Side-chain swaps in a minibinder against a bacterial DUF4242 protein

A phenylalanine, flanked in its loop by a glutamate and a proline, marked the site on this bacterial DUF4242 domain-containing protein. A second loop and a short helix lay nearby. All structures and binding effects here came from computation, with nothing measured.

Target sequence: MPKFIIERELPGAGALPQQELKAISQKSCDVLREMGPEVQWLESYITGDKIYCVYIAPNEGLIREHAQKGEFPINSVSRVMNVIDPTTAE

Starting binder: SEALEELRELLEELKKKKSSYAGIIRIQFEFIMDAYKELPRDPELMSKYIDSAEKIAEGLEKKDPDLAKEYRKMLKVAKKLREEVKQ

Predicted complex (target, then binder):
Amino acid sequence: MPKFIIERELPGAGALPQQELKAISQKSCDVLREMGPEVQWLESYITGDKIYCVYIAPNEGLIREHAQKGEFPINSVSRVMNVIDPTTAE
Amino acid sequence: SEALEELRELLEELKKKKSSYAGIIRIQFEFIMDAYKELPRDPELMSKYIDSAEKIAEGLEKKDPDLAKEYRKMLKVAKKLREEVKQ
């Protein structure tokens, strides 16, 4: 099943209090529960002004539906075509 | 409190908007309202959440100036709530 990286611009994201991050996560999980098991949230990386989310889903449309229902921004959705790490050099 | 009801009304109006940031805004202002209700009163906790929301509003001024304006309207009301707590 395809993996996607979502880029979300959120000024000040790196300074969000932990309780707000927990609530944002709960909202994301609530939307996923409504949509069913086809969309899976793996993890998110929060930088100073951006959030990079990693999802597994059948298509990009479901990623955008999740964002619309949760009222979360999307700046780009990129399908992961390959993954490399130091072992790839071996 | 009159300010608390005003903030609730602003959040209800936010639900009617198709903003991609509305989910985050709602979460932030709900934390402010919850902190207002805390006993004993904790204006420092309210300020923590107000400061976080101010940072996001500042960053949105270029990206979505209409949304930043709505953020600042809600922040003005949230600051009134904080003043009630300091009494």
């Amino acid at each position: 099943m395809p993996k996607f990286i979502i880029e979300r611009e959120l000024p000040g994201a790196g300074a969000l209090p932990q309780q707000e991050l927990k609530a944002i996560s709960q909202k994301s999980c609530d939307v996923l529960r409504e949509m069913g098991p086809e969309v899976q949230w793996l993890e998110s990386y929060i930088t100073g002004d951006k959030i990079y989310c990693v999802y597994i889903a059948p298509n990009e449309g479901l990623i955008r539906e999740h964002a619309q229902k949760g009222e979360f921004p999307i700046n780009s959705v990129s399908r992961v075509m390959n993954v490399i790490d130091p072992t790839t050099a071996e | 409190s009159e300010a608390l009801e005003e903030l609730r009304e602003l959040l209800e109006e936010l639900k009617k908007k198709k903003s991609s940031y509305a989910g985050i805004i709602r979460i932030q202002f709900e934390f402010i309202m919850d902190a207002y209700k805390e006993l004993p009163r904790d204006p420092e906790l309210m300020s923590k959440y107000i400061d976080s929301a101010e940072k996001i509003a500042e960053g949105l001024e270029k990206k979505d100036p209409d949304l930043a304006k709505e953020y600042r309207k809600m922040l003005k009301v949230a600051k009134k709530l904080r003043e009630e707590v300091k009494q």

The helical binder met the site mainly through its second and third helices. Each step swapped binder residues in the reference, the best design so far, and was judged against it.

1. Predicted binding verdict, Gly23→Lys with Gly59→Trp: greatly worsened. No reliable complex emerged. Gly23 had made a backbone hydrogen bond with target Glu71, and Gly59 had grazed target Pro11. Large side chains may not have fitted where glycine allowed a close approach.

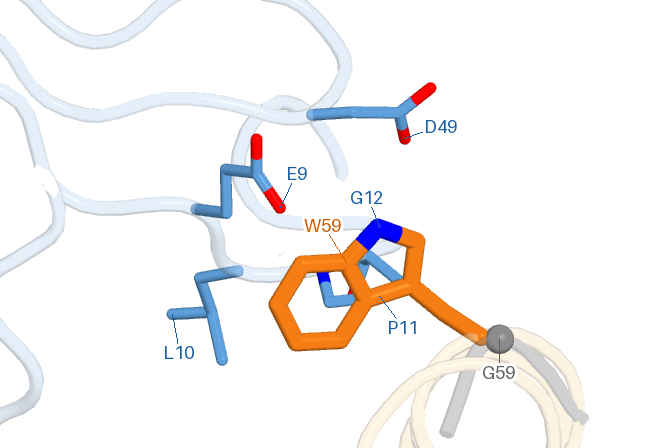
Gly59→Trp, overlaid on the reference pose near target Leu10, Pro11 and Gly12, with the old side chain gray, the new one orange and the target blue. Only one of the repeated predictions is pictured each time, with dashes for its possible hydrogen bonds; the text goes by what most predictions agree on, which may be fewer bonds.

2. The Lys17→His, Ile27→Gln and Ile56→Trp swaps severely compromised predicted affinity. The binder's placement became uncertain. Lys17 had lacked a steady contact, but Ile27 had rested on target Ala23 and Ile24, and Ile56 on target Leu10. Polarity or bulk plausibly disturbed these nonpolar contacts.

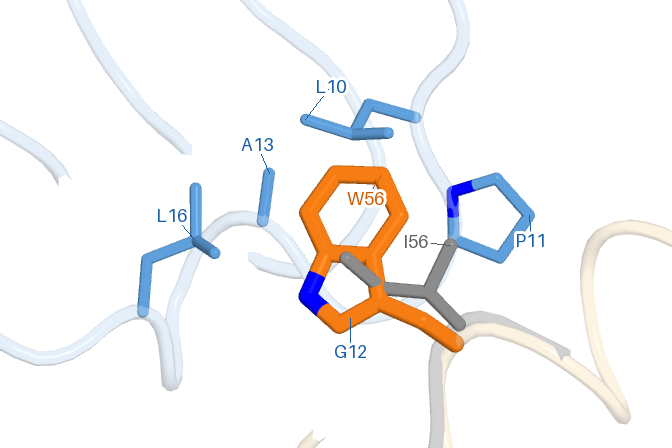
Ile56→Trp, overlaid on the reference pose near target Leu10, Pro11 and Leu16.

3. In this binder, Lys17→Arg with Tyr21→Phe reduced predicted binding. Neither residue at position 17 held the target. Phe21 still touched target Leu10 but lost tyrosine's contact with target Pro73 and its hydrogen bond to the target Glu9 backbone. Neighbouring backbone bonds to target Glu71 and Phe72 also vanished, suggesting that the hydroxyl helped seat this whole segment.

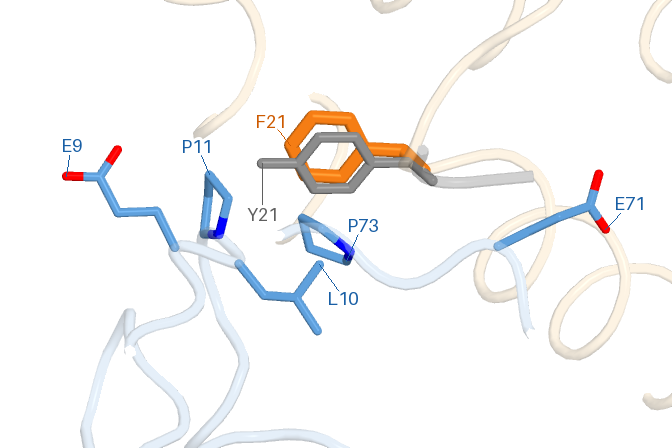
Tyr21→Phe beside target Glu9, Leu10 and Pro73.

4. The modelled grip of the Ser20→Gly, Lys37→Glu and Ile56→Val variant tightened, making it the reference. Gly20 kept the backbone bond to target Phe72 while giving up contact with target Pro73. Val56 only brushed target Leu10 and Pro11, and position 37 stayed off the interface. Smaller residues may have eased the fit, but no single swap could be credited.

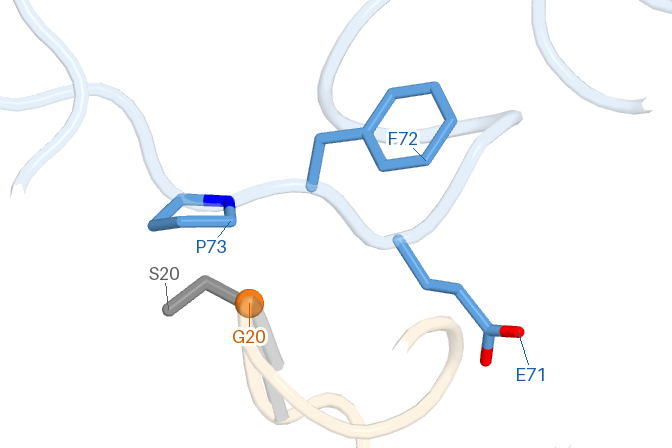
Ser20→Gly beside target Glu71, Phe72 and Pro73.

5. Predicted binding verdict, Gln28→Leu with Lys48→Val: much worse. The new residues still touched target Glu20 and Pro17, respectively, but nonpolar side chains could not replace Gln28's hydrogen bond to target Glu20 or Lys48's to target Gln19. Leaving the glutamate without this partner was a plausible cost.

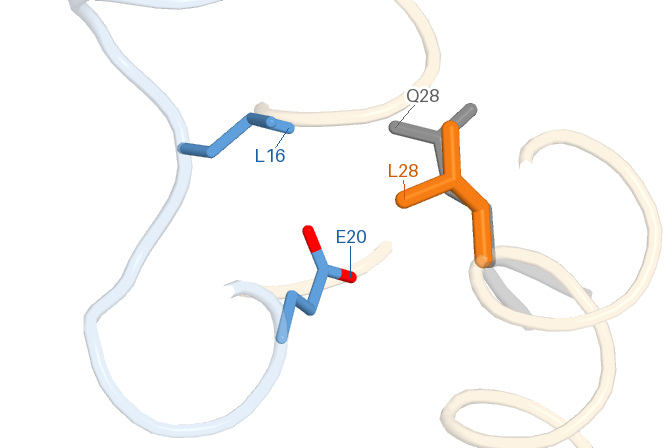
Gln28→Leu beside target Leu16 and Glu20.

6. The Tyr21→Ile and Val56→Phe swaps sharply compromised computed affinity, leaving no dependable binding arrangement. Isoleucine lacked the ring that had lain against target Leu10 and Pro73, and the hydroxyl that had reached target Glu9. Phe56 may also have crowded target Leu10 and Pro11.

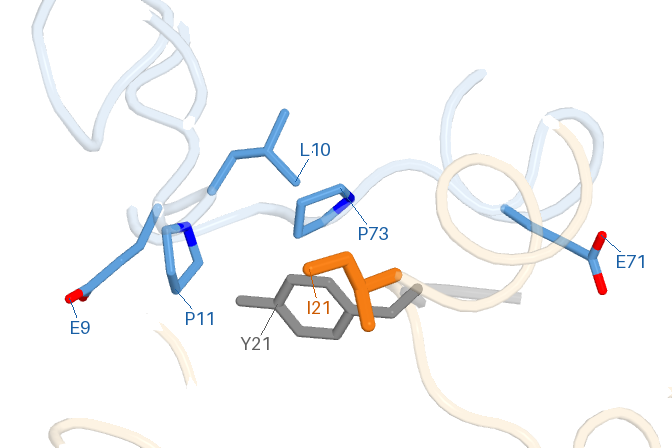
Tyr21→Ile near target Glu9, Leu10 and Pro73.

7. In this binder, Ile24→Val, Ile27→Met and Lys55→Leu reduced expected binding. Met27 and Leu55 kept their predecessors' contacts. The shorter Val24 reached target Leu10 but no longer target Ile24 or Phe72, and the backbone bonds to target Glu71 and Phe72 disappeared. An underfilled hydrophobic patch was a possible cause.

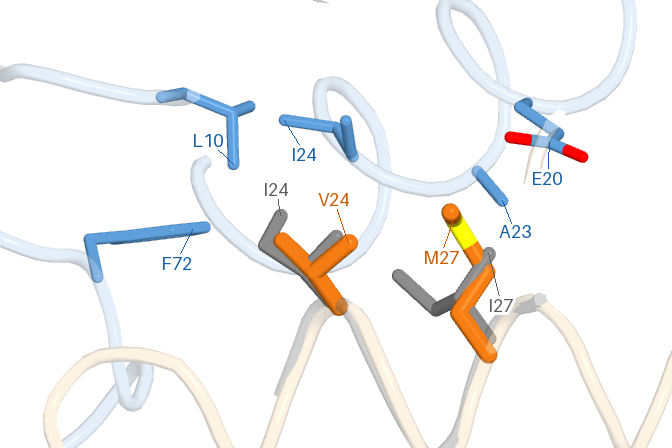
Ile27→Met and Ile24→Val among target Leu10, Ala23, Ile24 and Phe72.

8. The predicted grip of the Tyr21→Thr, Phe31→Gln and Ser52→Gly variant loosened greatly. No bound position could be trusted. Threonine was probably too short to reproduce tyrosine's bond to target Glu9, Gln31 removed a ring lying across target Gln19, Glu20 and Ala23, and Gly52 lacked the hydroxyl that had bonded to target Glu20.

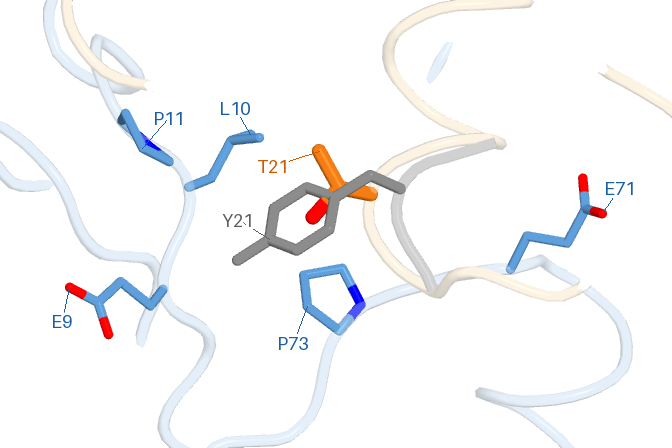
Tyr21→Thr near target Glu9, Leu10 and Pro73.

9. Computed binding verdict, Ser52→Met with Lys55→Tyr: greatly worsened. The complex could not be modelled reliably. Ser52 had nestled against target Pro17 while bonding to target Glu20, and Lys55 had skimmed target Pro11 and Ala15. Methionine offered no equivalent bond, and either replacement may have been too bulky.

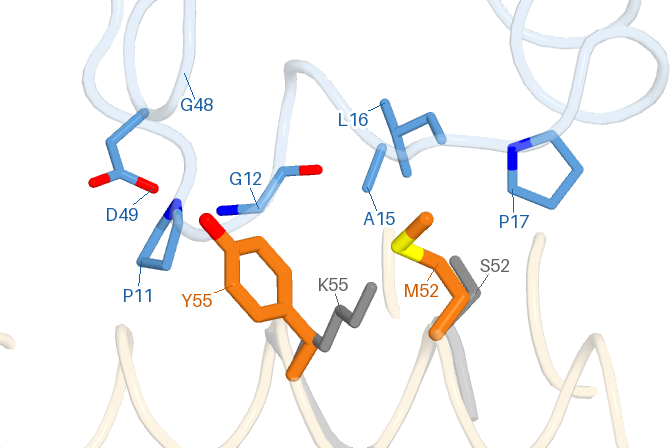
Ser52→Met and Lys55→Tyr, overlaid on the reference pose near target Pro11, Ala15 and Pro17.

10. The Phe29→Ala and Lys63→Leu swaps boosted predicted affinity and were carried forward. Position 29 had no steady target contact either way. Leu63 gave up a salt bridge to target Glu9 but lay against both that residue and target Pro11, which binder Leu60 stopped touching. Nonpolar packing may have been worth more here than the charge pair, although Ala29 could have contributed indirectly.

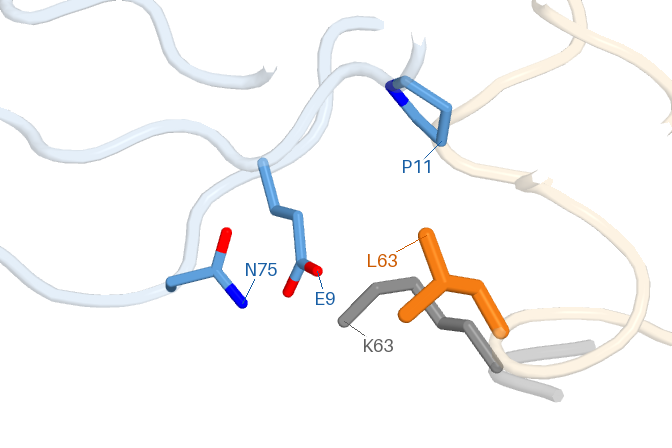
Lys63→Leu beside target Glu9 and Pro11.

11. In this binder, Ala22→Arg with Ile24→Phe greatly reduced predicted binding. No convincing complex remained. Ala22 had touched target Glu71, so arginine might have supplied a complementary charge. Binder Ile24, however, had fitted against target Leu10 and Ile24, where a rigid ring may have been too large.

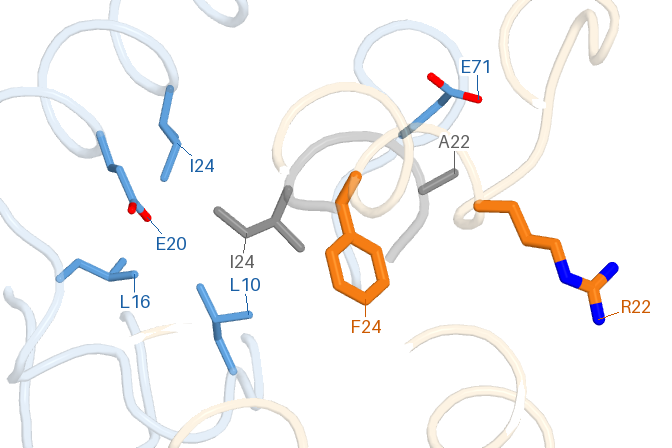
Ile24→Phe and Ala22→Arg, overlaid on the reference pose near target Leu10, Ile24 and Glu71.

12. The computed grip of the Arg26→Ser and Asp51→Asn variant tightened, and it became the reference. Ser26 lost arginine's salt bridge to target Glu71, and neither new residue held a steady target contact. The contacts did not explain the gain, but the salt bridge was evidently dispensable in the model.

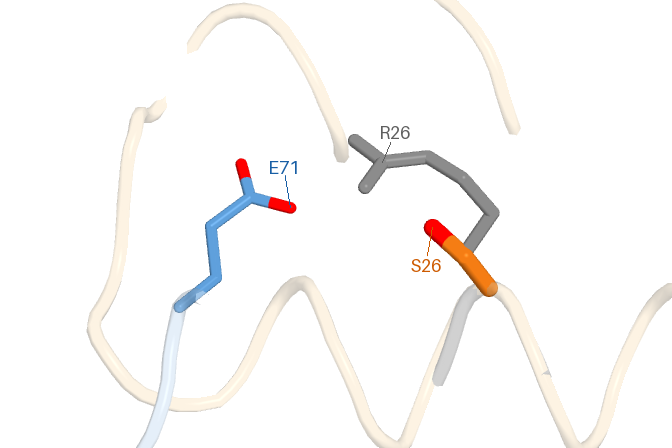
Arg26→Ser near target Glu71.

13. Predicted binding verdict, Gly23→Glu with Phe31→Arg: much worse. Glu23 touched target Lys27 but lost glycine's backbone bond to target Glu71, and the neighbouring bond to target Phe72 went too. Arg31 only grazed target Gln19, Glu20 and Ala23, which phenylalanine had covered. Both charged replacements seemed to spoil a close fit.

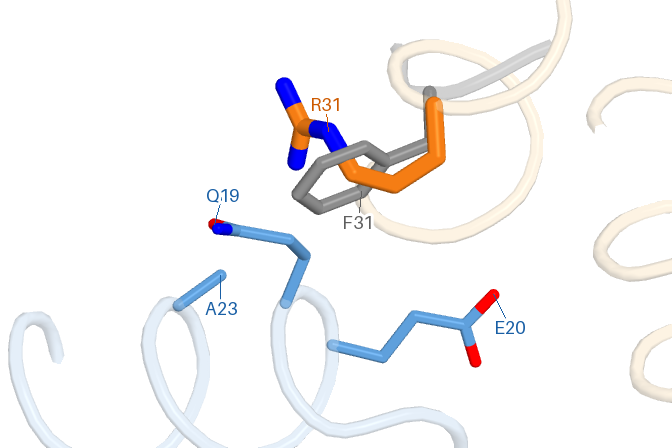
Phe31→Arg beside target Gln19, Glu20 and Ala23.

14. The Ala22→Leu and Lys86→Leu swaps spared predicted affinity, leaving the reference in place. Leu22 touched target Glu71 as alanine had, and position 86 remained off the interface. Position 22 apparently had room for a larger side chain, though it found no new partner.

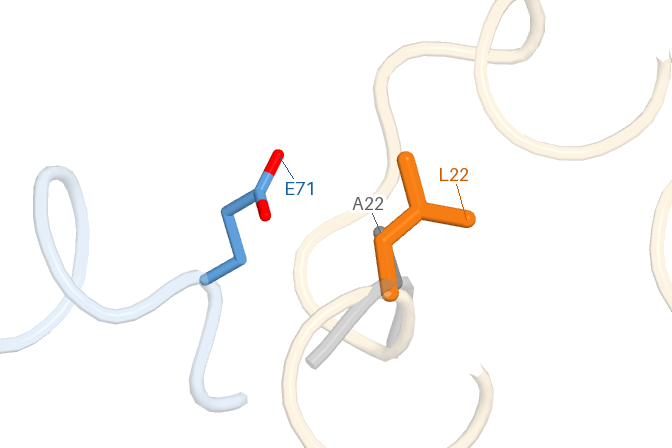
Ala22→Leu beside target Glu71.

15. In this binder, Gly20→Ala, Ile24→Glu and Leu63→Arg greatly reduced expected binding. The docking became unreliable. Gly20 had bonded to target Phe72, and Leu63 had rested on target Glu9 and Pro11. Glu24 was the likeliest culprit, since it put a charge where isoleucine had met the hydrophobic target Leu10 and Ile24.

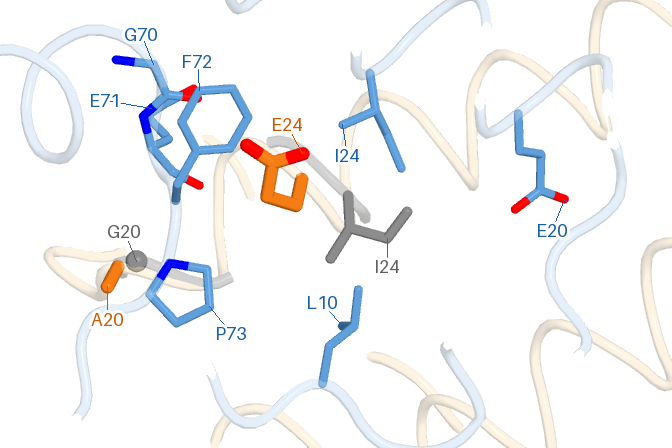
Ile24→Glu and Gly20→Ala, overlaid on the reference pose near target Leu10, Ile24 and Phe72.

16. The predicted grip of the Ala22→Leu, Phe31→Leu and Lys48→Glu variant neither tightened nor loosened, so the reference stayed. Leu22 kept its contact with target Glu71, and Leu31 retained target Gln19 and Glu20 but not Ala23. Glu48 still touched target Pro17 without bonding to target Gln19. That bond thus looked optional, pointing to Gln28→Leu as the likelier problem in step 5.

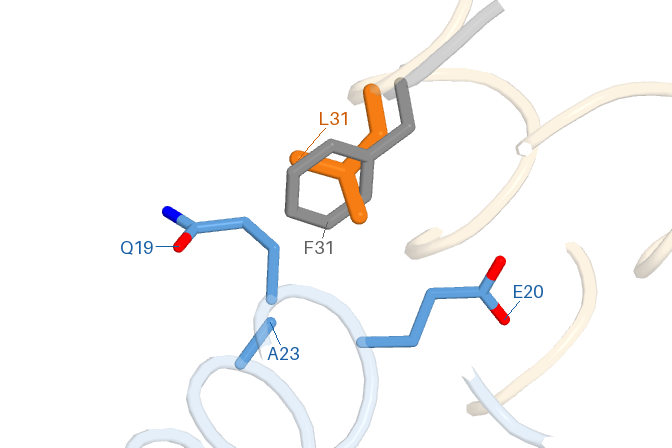
Phe31→Leu beside target Gln19, Glu20 and Ala23.

17. Computed binding verdict, Tyr49→Leu, Ser52→Lys and Val56→Phe: greatly worsened. Phe56 gained firmer contact with target Leu10 and Pro11, but Leu49 lost target Pro17 and Glu20, and Lys52 merely brushed them, without serine's hydrogen bond. Binder Gln28 also let go of target Glu20. The added bulk may have levered the binder away from this patch.

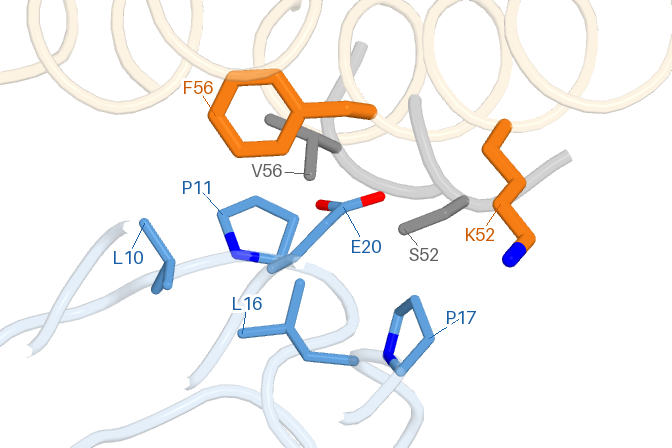
Ser52→Lys and Val56→Phe near target Leu10, Pro11, Pro17 and Glu20.

18. The Ala22→Leu and Ile25→Val swaps left predicted affinity about the same and were not kept. Leu22 again preserved the contact with target Glu71, while position 25 had no steady partner before or after.

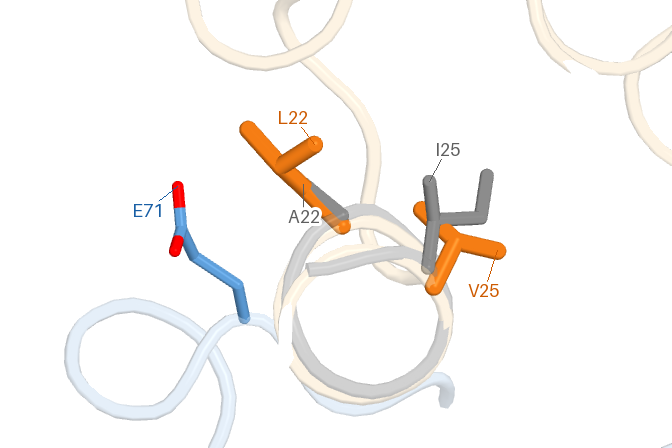
Ala22→Leu and Ile25→Val, with target Glu71.

19. In this binder, Gly23→Lys with Phe31→Arg sharply reduced predicted binding. No trustworthy complex formed. As in step 13, long charged residues replaced the glycine bonded to target Glu71 and the ring covering target Gln19, Glu20 and Ala23. Position 23 had fared badly with either charge, suggesting a lack of space, although it was never changed alone.

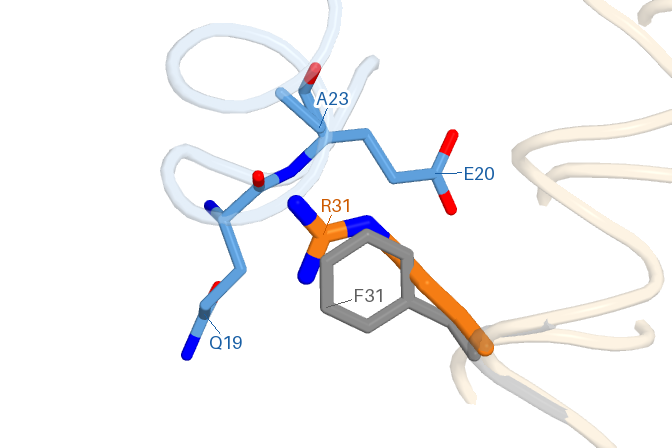
Phe31→Arg, overlaid on the reference pose near target Gln19, Glu20 and Ala23.

The best design was that of step 12, combining Ser20→Gly, Arg26→Ser, Phe29→Ala, Lys37→Glu, Asp51→Asn, Ile56→Val and Lys63→Leu. It had a confidently modelled interface and was predicted to bind far better than the start.

Final binder: SEALEELRELLEELKKKKSGYAGIISIQAEFIMDAYEELPRDPELMSKYINSAEKVAEGLEKLDPDLAKEYRKMLKVAKKLREEVKQ

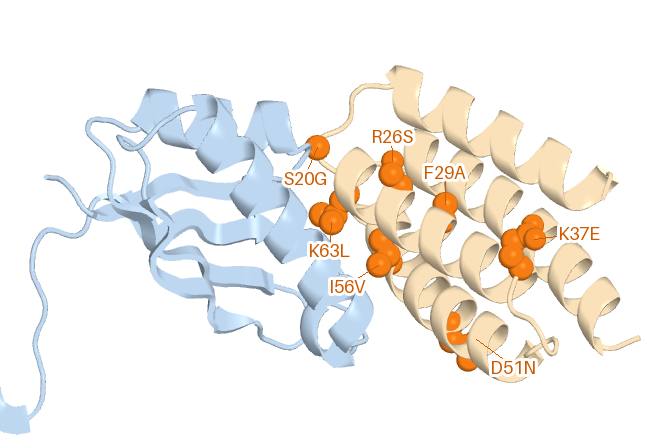
The final complex, with the target pale blue, the binder pale orange and side chains differing from the start as orange spheres.

Every step changed several residues, so individual preferences remained inferences. The predictions favored glycines at binder positions 20 and 23, bonding through their backbones to target Phe72 and Glu71, with Tyr21 reaching the target Glu9 backbone. They favored isoleucines at binder positions 24 and 27 against target Leu10, Ala23 and Ile24, and phenylalanine or leucine at 31 along the target helix. Around target Pro17 and Glu20, they favored binder Tyr49 for packing and Gln28 and Ser52 for hydrogen bonds. A modest Val56 and a nonpolar Leu63 suited the target's Leu10–Pro11 loop.

Salt bridges to target Glu9 and Glu71 appeared unnecessary, and binder position 22 accepted leucine. The predictions argued against replacing binder Tyr21, adding bulk at positions 23, 52 or 56, resizing Ile24, or putting polar or charged side chains at 24, 27 or 31.